Student: How does the starting design sit on its target, the penicillin-binding protein activator LpoB?
Target: MRGRRALAAGVALALLAGCAAGSRLYVNPQADLTAYRKVALLPFGNLTGDRFAAERVSRALMTELIADGPWQLVEPAEFWATLGAIGGHPGQDGVIAQEKLKEAAARLGVQAVIRGAVTEYQIQRLNGADLPVVGFDVEMVDAPTGHVIWRTAVHTGGRGRVPVVGGQSARSLGVATQRACATLVGRLRDRVF
Starting binder, a 63-residue minibinder: DREKRKQLFKSFKFFLKFLEEENGPLSKEELDEIKEDHYEDFKRIFGDDQEAFDKLWEKYFSQ

A model of the two together, with the target as the first chain:
């Protein structure tokens, strides 16, 4: 059941994943980017076999947004609790009703939310080395309307990854996650911030 | 930097509180593992200033 909810959320973002193999960032040309001061990060969907992947990506993204972003941030746990208090947690389809999203955001003074899904979080054997692979789809949406402000996907495959040595897979995945989030924030700095 | 460091630990306190609600109190070993798992995230804000990080970590989480 959980995999179907995560897959449904991931399907909504899959269009950008196909384009994002080339590191593309969609920015809505109609969005007034200066209107957003307080932004919430929603818990990510988890489309992987690692049960903690979404929490680890969310933590790394929060750190990069704190370090380099212009927004006042509301934590995933804080938003989720507020959403729960108004009966807005999604059902089996994993979809938050727009009216509930709008209400929770209004209670927190949040103008936009960042949401996404982790699509890869694993060690992959390539050319005799064990390499971390971290990938996620991510978008920012206007809280009152649900309209996309920007959308992208990030994937840390290929050169520059730190190989796993001596069973240190957790450290290697952590480094790859931080680098993926830094890549995302770098794209936002160029086009959104 | 001081404001970003405060934001980081506030953010991390929310995260740990959520984990404790799901799993009960975190042991020192679990907390040490979490610290190591997120090392690069903390380094992003503290840079090479390991002493400042360790002091704030102890202030917020080792009591």
């Amino acid at each position: 059941m959980r995999g179907r909810r995560a897959l449904a959320a991931g399907v909504a973002l899959a269009l950008l994943a196909g384009c994002a193999a080339g590191s593309r960032l969609y920015v809505n040309p109609q969005a007034d980017l200066t209107a957003y001061r307080k932004v919430a990060l929603l818990p990510f969907g988890n489309l992987t076999g690692d049960r903690f992947a979404a929490e680890r990506v969310s933590r790394a993204l929060m750190t990069e947004l704190i370090a380099d972003g212009p927004w006042q941030l509301v934590e995933p746990a804080e938003f989720w609790a507020t959403l729960g208090a108004i009966g807005g947690h999604p059902g089996q389809d994993g979809v938050i009703a727009q009216e509930k999203l709008k209400e929770a955001a209004a209670r927190l003074g949040v103008q936009a939310v960042i949401r996404g899904a982790v699509t890869e979080y694993q060690i992959q054997r390539l050319n005799g080395a064990d390499l971390p692979v971290v990938g996620f789809d991510v978008e920012m949406v206007d809280a009152p309307t649900g309209h996309v402000i920007w959308r992208t996907a990030v994937h840390t495959g290929g050169r520059g990854r730190v190989p796993v040595v001596g069973g240190q897979s957790a450290r290697s995945l952590g480094v790859a996650t931080q680098r993926a989030c830094a890549t995302l924030v770098g794209r936002l700095r160029d086009r959104v911030f | 930097d001081r404001e970003k460091r405060k934001q980081l630990f506030k953010s991390f306190k929310f995260f740990l509180k959520f984990l404790e609600e799901e799993n009960g109190p975190l042991s020192k070993e679990e907390l040490d593992e979490i610290k190591e798992d997120h090392y690069e995230d903390f380094k992003r804000i503290f840079g090479d200033d390991q002493e400042a990080f360790d002091k704030l970590w102890e202030k917020y989480f080792s009591q």

Tutor: All structures and binding changes here are computed by a prediction model, not measured. Two binder helices make the contacts. The first lays F12 and F15 against target R59, and F14 and F18 near target E75 and A77. The second brings D41 against target A60 and pairs R44 with target E64 and D68.

Student: Tell me plainly whether D41K is predicted to help or harm binding.

Tutor: It harms it greatly, and the model cannot place the binder reliably. The aspartate rests on target A60, next to R59, so a long, positive lysine may crowd the site or repel that arginine.

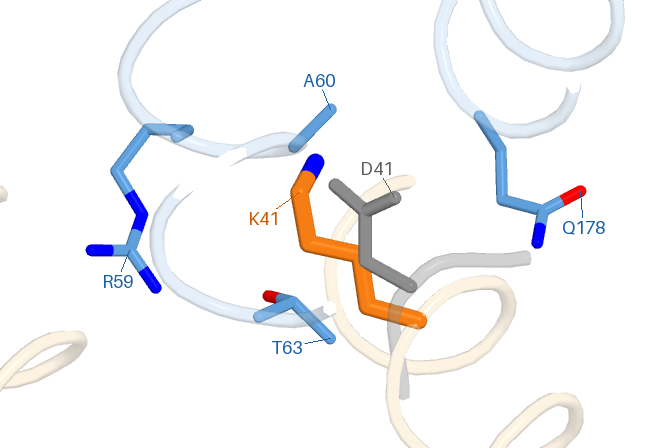
D41K laid onto the earlier design's pose near target R59, A60 and T63, with the old side chain gray, the new one orange and target residues blue. In every panel, a dashed line is a polar contact in that particular model; some don't hold up in repeat predictions, and the text doesn't count them.

Student: Is Q7K, in the first helix, predicted to be harmful or helpful?

Tutor: Helpful, and it becomes the parent sequence. The lysine only grazes target I66, where glutamine packed, so local contact doesn't explain the gain. The binder shifts, bringing its N23 onto target F52 and its E33 into a salt bridge with target R56.

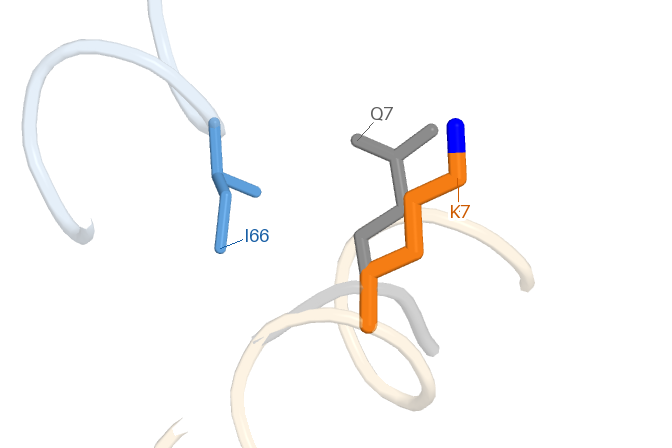
Q7K beside target I66.

Student: Does S11R strengthen the predicted hold on the target?

Tutor: No, it gets far weaker, with no trustworthy pose. Serine hydrogen-bonds to target E75. Arginine could pair with a glutamate, but is probably too bulky here, and brings positive charge near target R59.

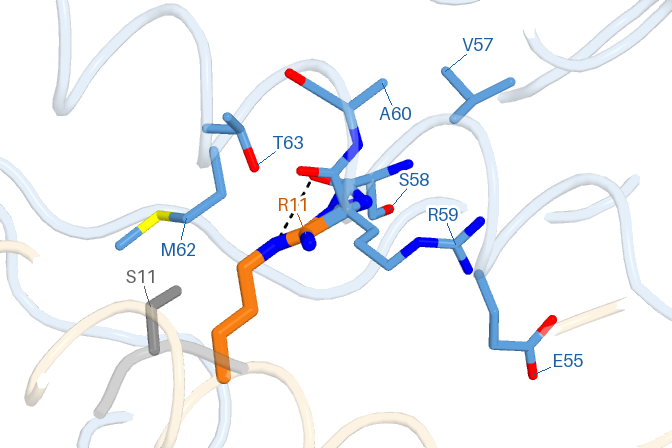
S11R near target S58, R59 and M62.

Student: Is F15Y with E33S a predicted improvement on the parent sequence?

Tutor: No, a large step backward, without a dependable pose. Binder F15 packs against target E55 and R59, where an added hydroxyl may not fit, and serine cannot keep E33's salt bridge to target R56. Either could be responsible.

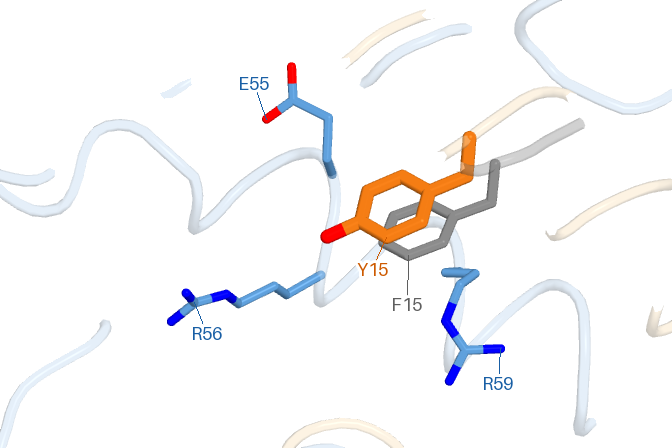
F15Y near target E55, R56 and R59.

Student: Do S11T and E22Q together help or harm predicted binding?

Tutor: They help greatly, and both join Q7K in the parent sequence. Serine's hydrogen bond to target E75 gives way to threonine packing on target M62, plausibly through its extra methyl group. Binder position 22 goes from brushing target E55 to no lasting contact, perhaps easing repulsion between glutamates. The pose shifts again, and binder K7 reaches target I66 and the backbone of L73. Neither mutation can take sole credit.

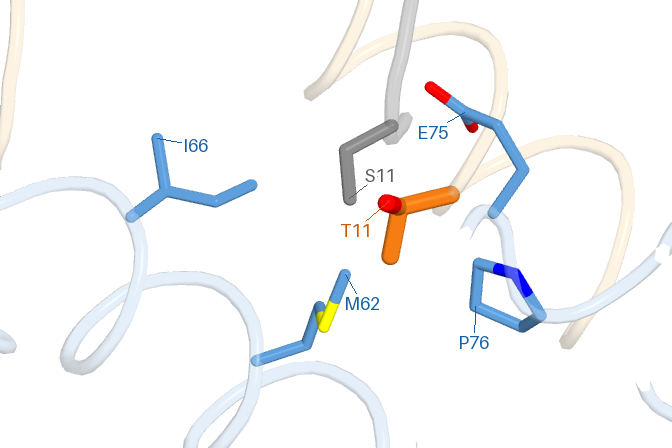
S11T near target M62, E75 and P76.

Student: Is K7T with N23E harmful or helpful to the modelled complex?

Tutor: Roughly neutral, so the parent sequence stays. Threonine keeps contact with target I66 but loses lysine's hydrogen bond to L73 and salt bridge to E75. Binder K10 takes over that bridge, while E23 adds a salt bridge and a backbone hydrogen bond to target R51, where asparagine only packed. Gains and losses may cancel.

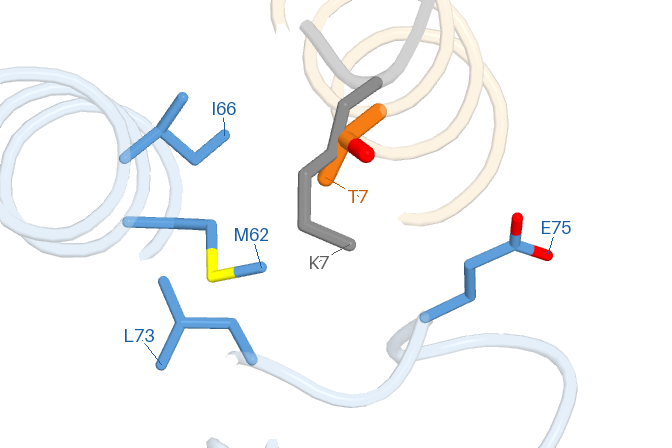
K7T near target I66, L73 and E75.

Student: Do F12A and L19R strengthen the computed binding?

Tutor: No, it weakens. Alanine loses the ring's packing on target R59. Arginine still touches target F52 and E55, as leucine does, but binder L26 and I34 come away from F52. Both mutations remove hydrophobic surface, and either could matter.

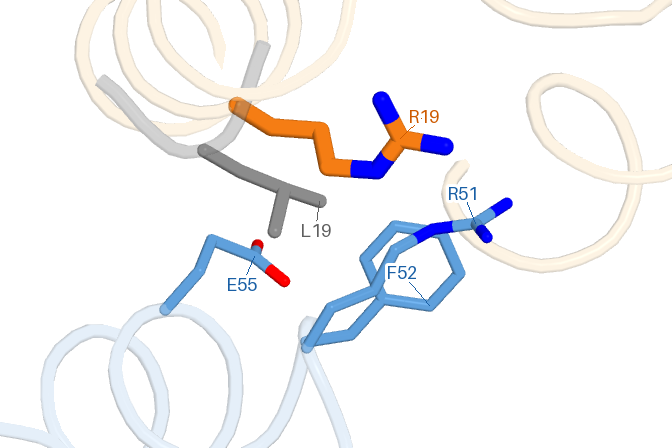
L19R near target R51, F52 and E55.

Student: Is F12Y with R44S expected to improve on the parent sequence?

Tutor: No, it is a step backward. Tyrosine still lies against target R59. Serine, however, hardly reaches target T63 and gives up arginine's salt bridges to target E64 and D68. Leaving that acidic patch unpaired seems the likelier cause, though the trial doesn't isolate it.

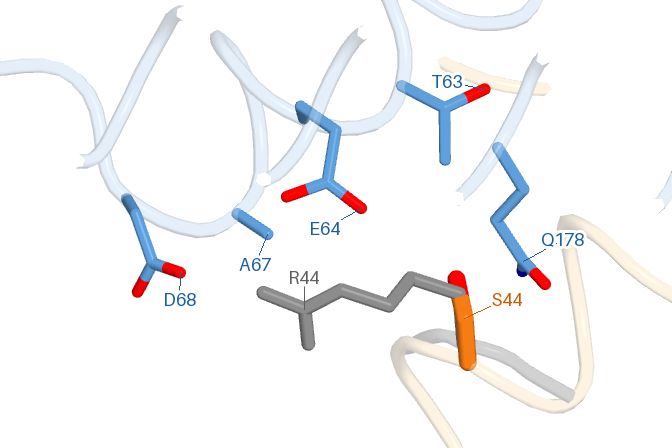
R44S near target T63, E64 and D68.

Student: Plainly, do K4S and F12L help or harm binding in the prediction?

Tutor: They harm it badly. Serine scarcely touches target I66, which lysine's long chain packs against. Leucine still meets target R59, but has no aromatic face to offer it. The salt bridges from binder K7 to target E75 and binder D37 to target R59 also disappear, so the damage may spread beyond the mutated sites.

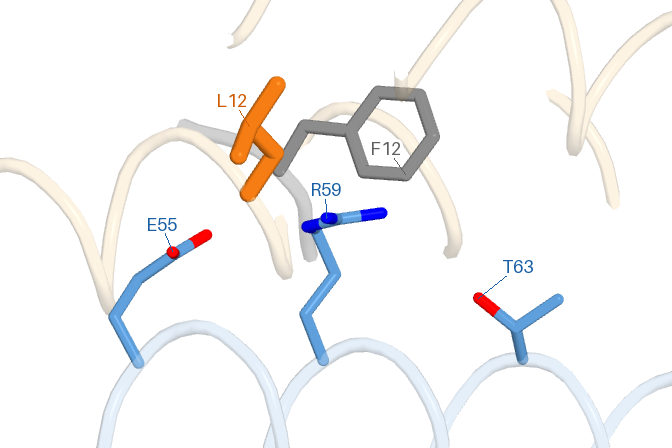
F12L near target E55, R59 and T63.

Student: Is F18L alone predicted to be harmful or helpful?

Tutor: Very harmful. In the parent sequence, this first-helix phenylalanine packs on target P43 and W80, whereas leucine reaches only P43. With just one mutation, the inference is firmer: the position seems to need a ring's size and flat face to engage the tryptophan.

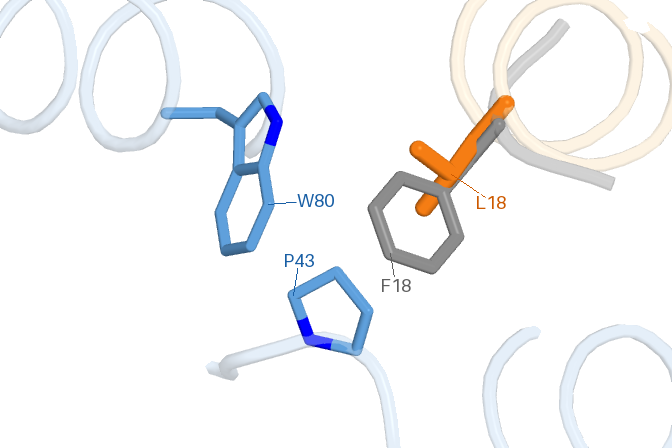
F18L beside target P43 and W80.

Student: Does F14Y with L19N strengthen the modelled hold?

Tutor: No, it becomes far weaker. Tyrosine keeps phenylalanine's contacts with target P43, P76, A77 and W80, though its hydroxyl may be costly in so nonpolar a patch. Asparagine retains target E55 but loses F52. Like the L19R trial, this suggests that position 19 prefers a hydrophobic side chain, without proving it.

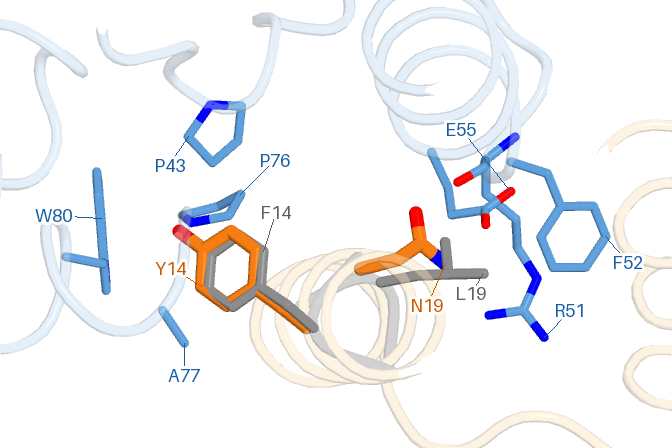
F14Y and L19N near target P43, F52, E55 and W80.

Student: Would K7V with H38D be a predicted improvement?

Tutor: No, a major setback. Valine packs on target E75 but loses lysine's links to I66 and L73, and binder K10 again supplies the salt bridge. In the second helix, histidine hydrogen-bonds to target E55 and R59. Aspartate pairs with R59 but puts negative charge beside E55, and binder D37 loses its own bridge to R59. Since the K7T trial tolerates losing the lysine, H38D is the stronger suspect.

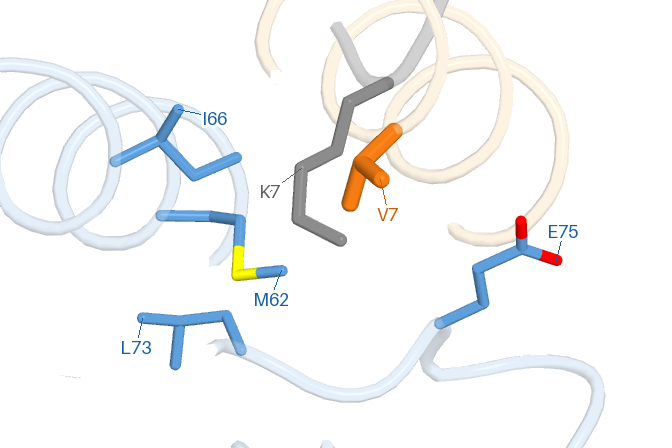
K7V near target I66, L73 and E75.

Student: Tell me whether F15L with D41N helps or harms predicted binding.

Tutor: Neither, really, and the parent sequence stands. Leucine keeps the ring's contacts with target P43, S58, R59 and M62, losing P76. Asparagine swaps aspartate's salt bridge to target R59 for a hydrogen bond and still packs on target T63. Set beside D41K, this suggests position 41 can do without negative charge if it stays small and polar.

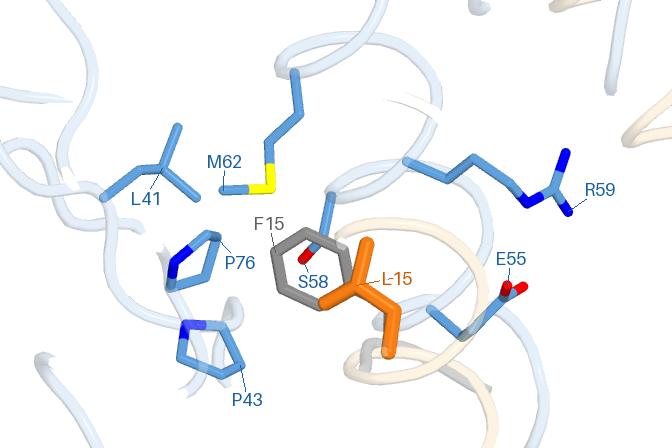
F15L near target P43, R59, M62 and P76.

Student: Is K4G with F14G harmful or helpful to the predicted complex?

Tutor: Severely harmful, leaving no credible pose. Binder K4 rests on target I66, and F14 covers target P43, P76, A77 and W80. Glycine removes both side chains and may also loosen the first helix.

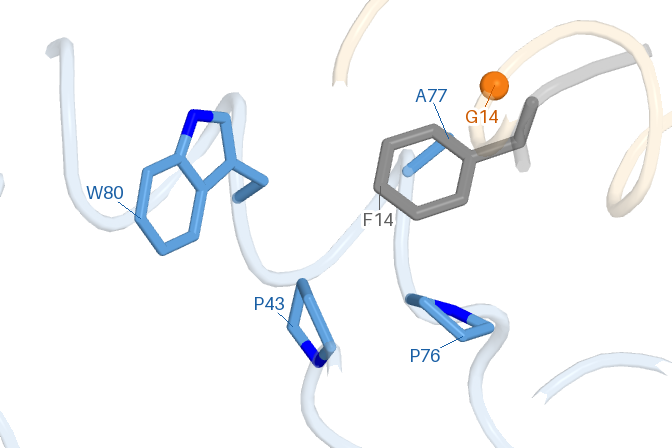
F14G near target P43, P76, A77 and W80.

Student: Do F14M and F15Y strengthen binding in the model?

Tutor: No, it is far weaker, and the binder's placement is uncertain. The two phenylalanines share target P43 and P76, and F15 also reaches S58, R59 and M62. Flexible methionine may replace a ring poorly, and tyrosine may be too long or polar. Both trials containing F15Y lose the pose, though each carries another mutation.

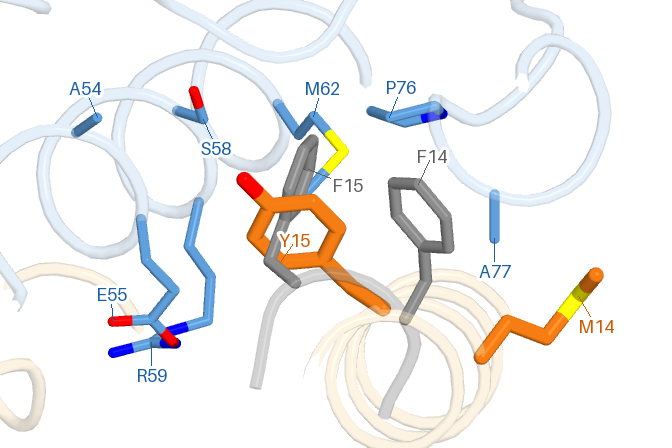
F14M and F15Y near target R59, M62, P76 and A77.

Student: Which design comes out best overall?

Tutor: The one carrying Q7K, S11T and E22Q. It is predicted to bind far better than the start, with a confidently modelled interface.
Final binder: DREKRKKLFKTFKFFLKFLEEQNGPLSKEELDEIKEDHYEDFKRIFGDDQEAFDKLWEKYFSQ

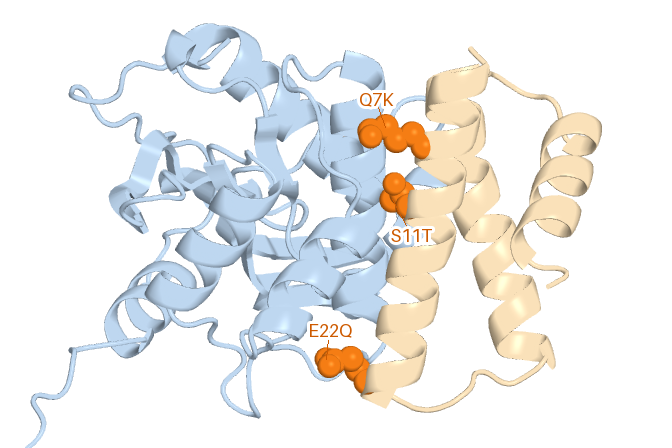
The whole final complex, with the target pale blue, the binder pale orange and side chains that differ from the start as orange spheres.

Student: So what does this target want from a binder?

Tutor: The predictions favor a hydrophobic face on the binder's first helix. That means phenylalanines at 14 and 18 over target P43 and W80, phenylalanine or perhaps leucine at 15, and a compact threonine at 11 against target M62. F12 on target R59, L19 on target F52 and K4 on target I66 look worth keeping, though they are only ever changed in pairs of mutations. Lysine suits position 7, but may be replaceable.

On the second helix, they favor polar side chains matched to the target's charges: D37, H38 and aspartate or asparagine at 41 around target R59, and R44 facing target E64 and D68. They disfavor long, positive side chains at 11 and 41 and a smaller one at 18. Less certainly, they argue against tyrosine at 15, polar residues at 19, and an acid at 38 beside target E55.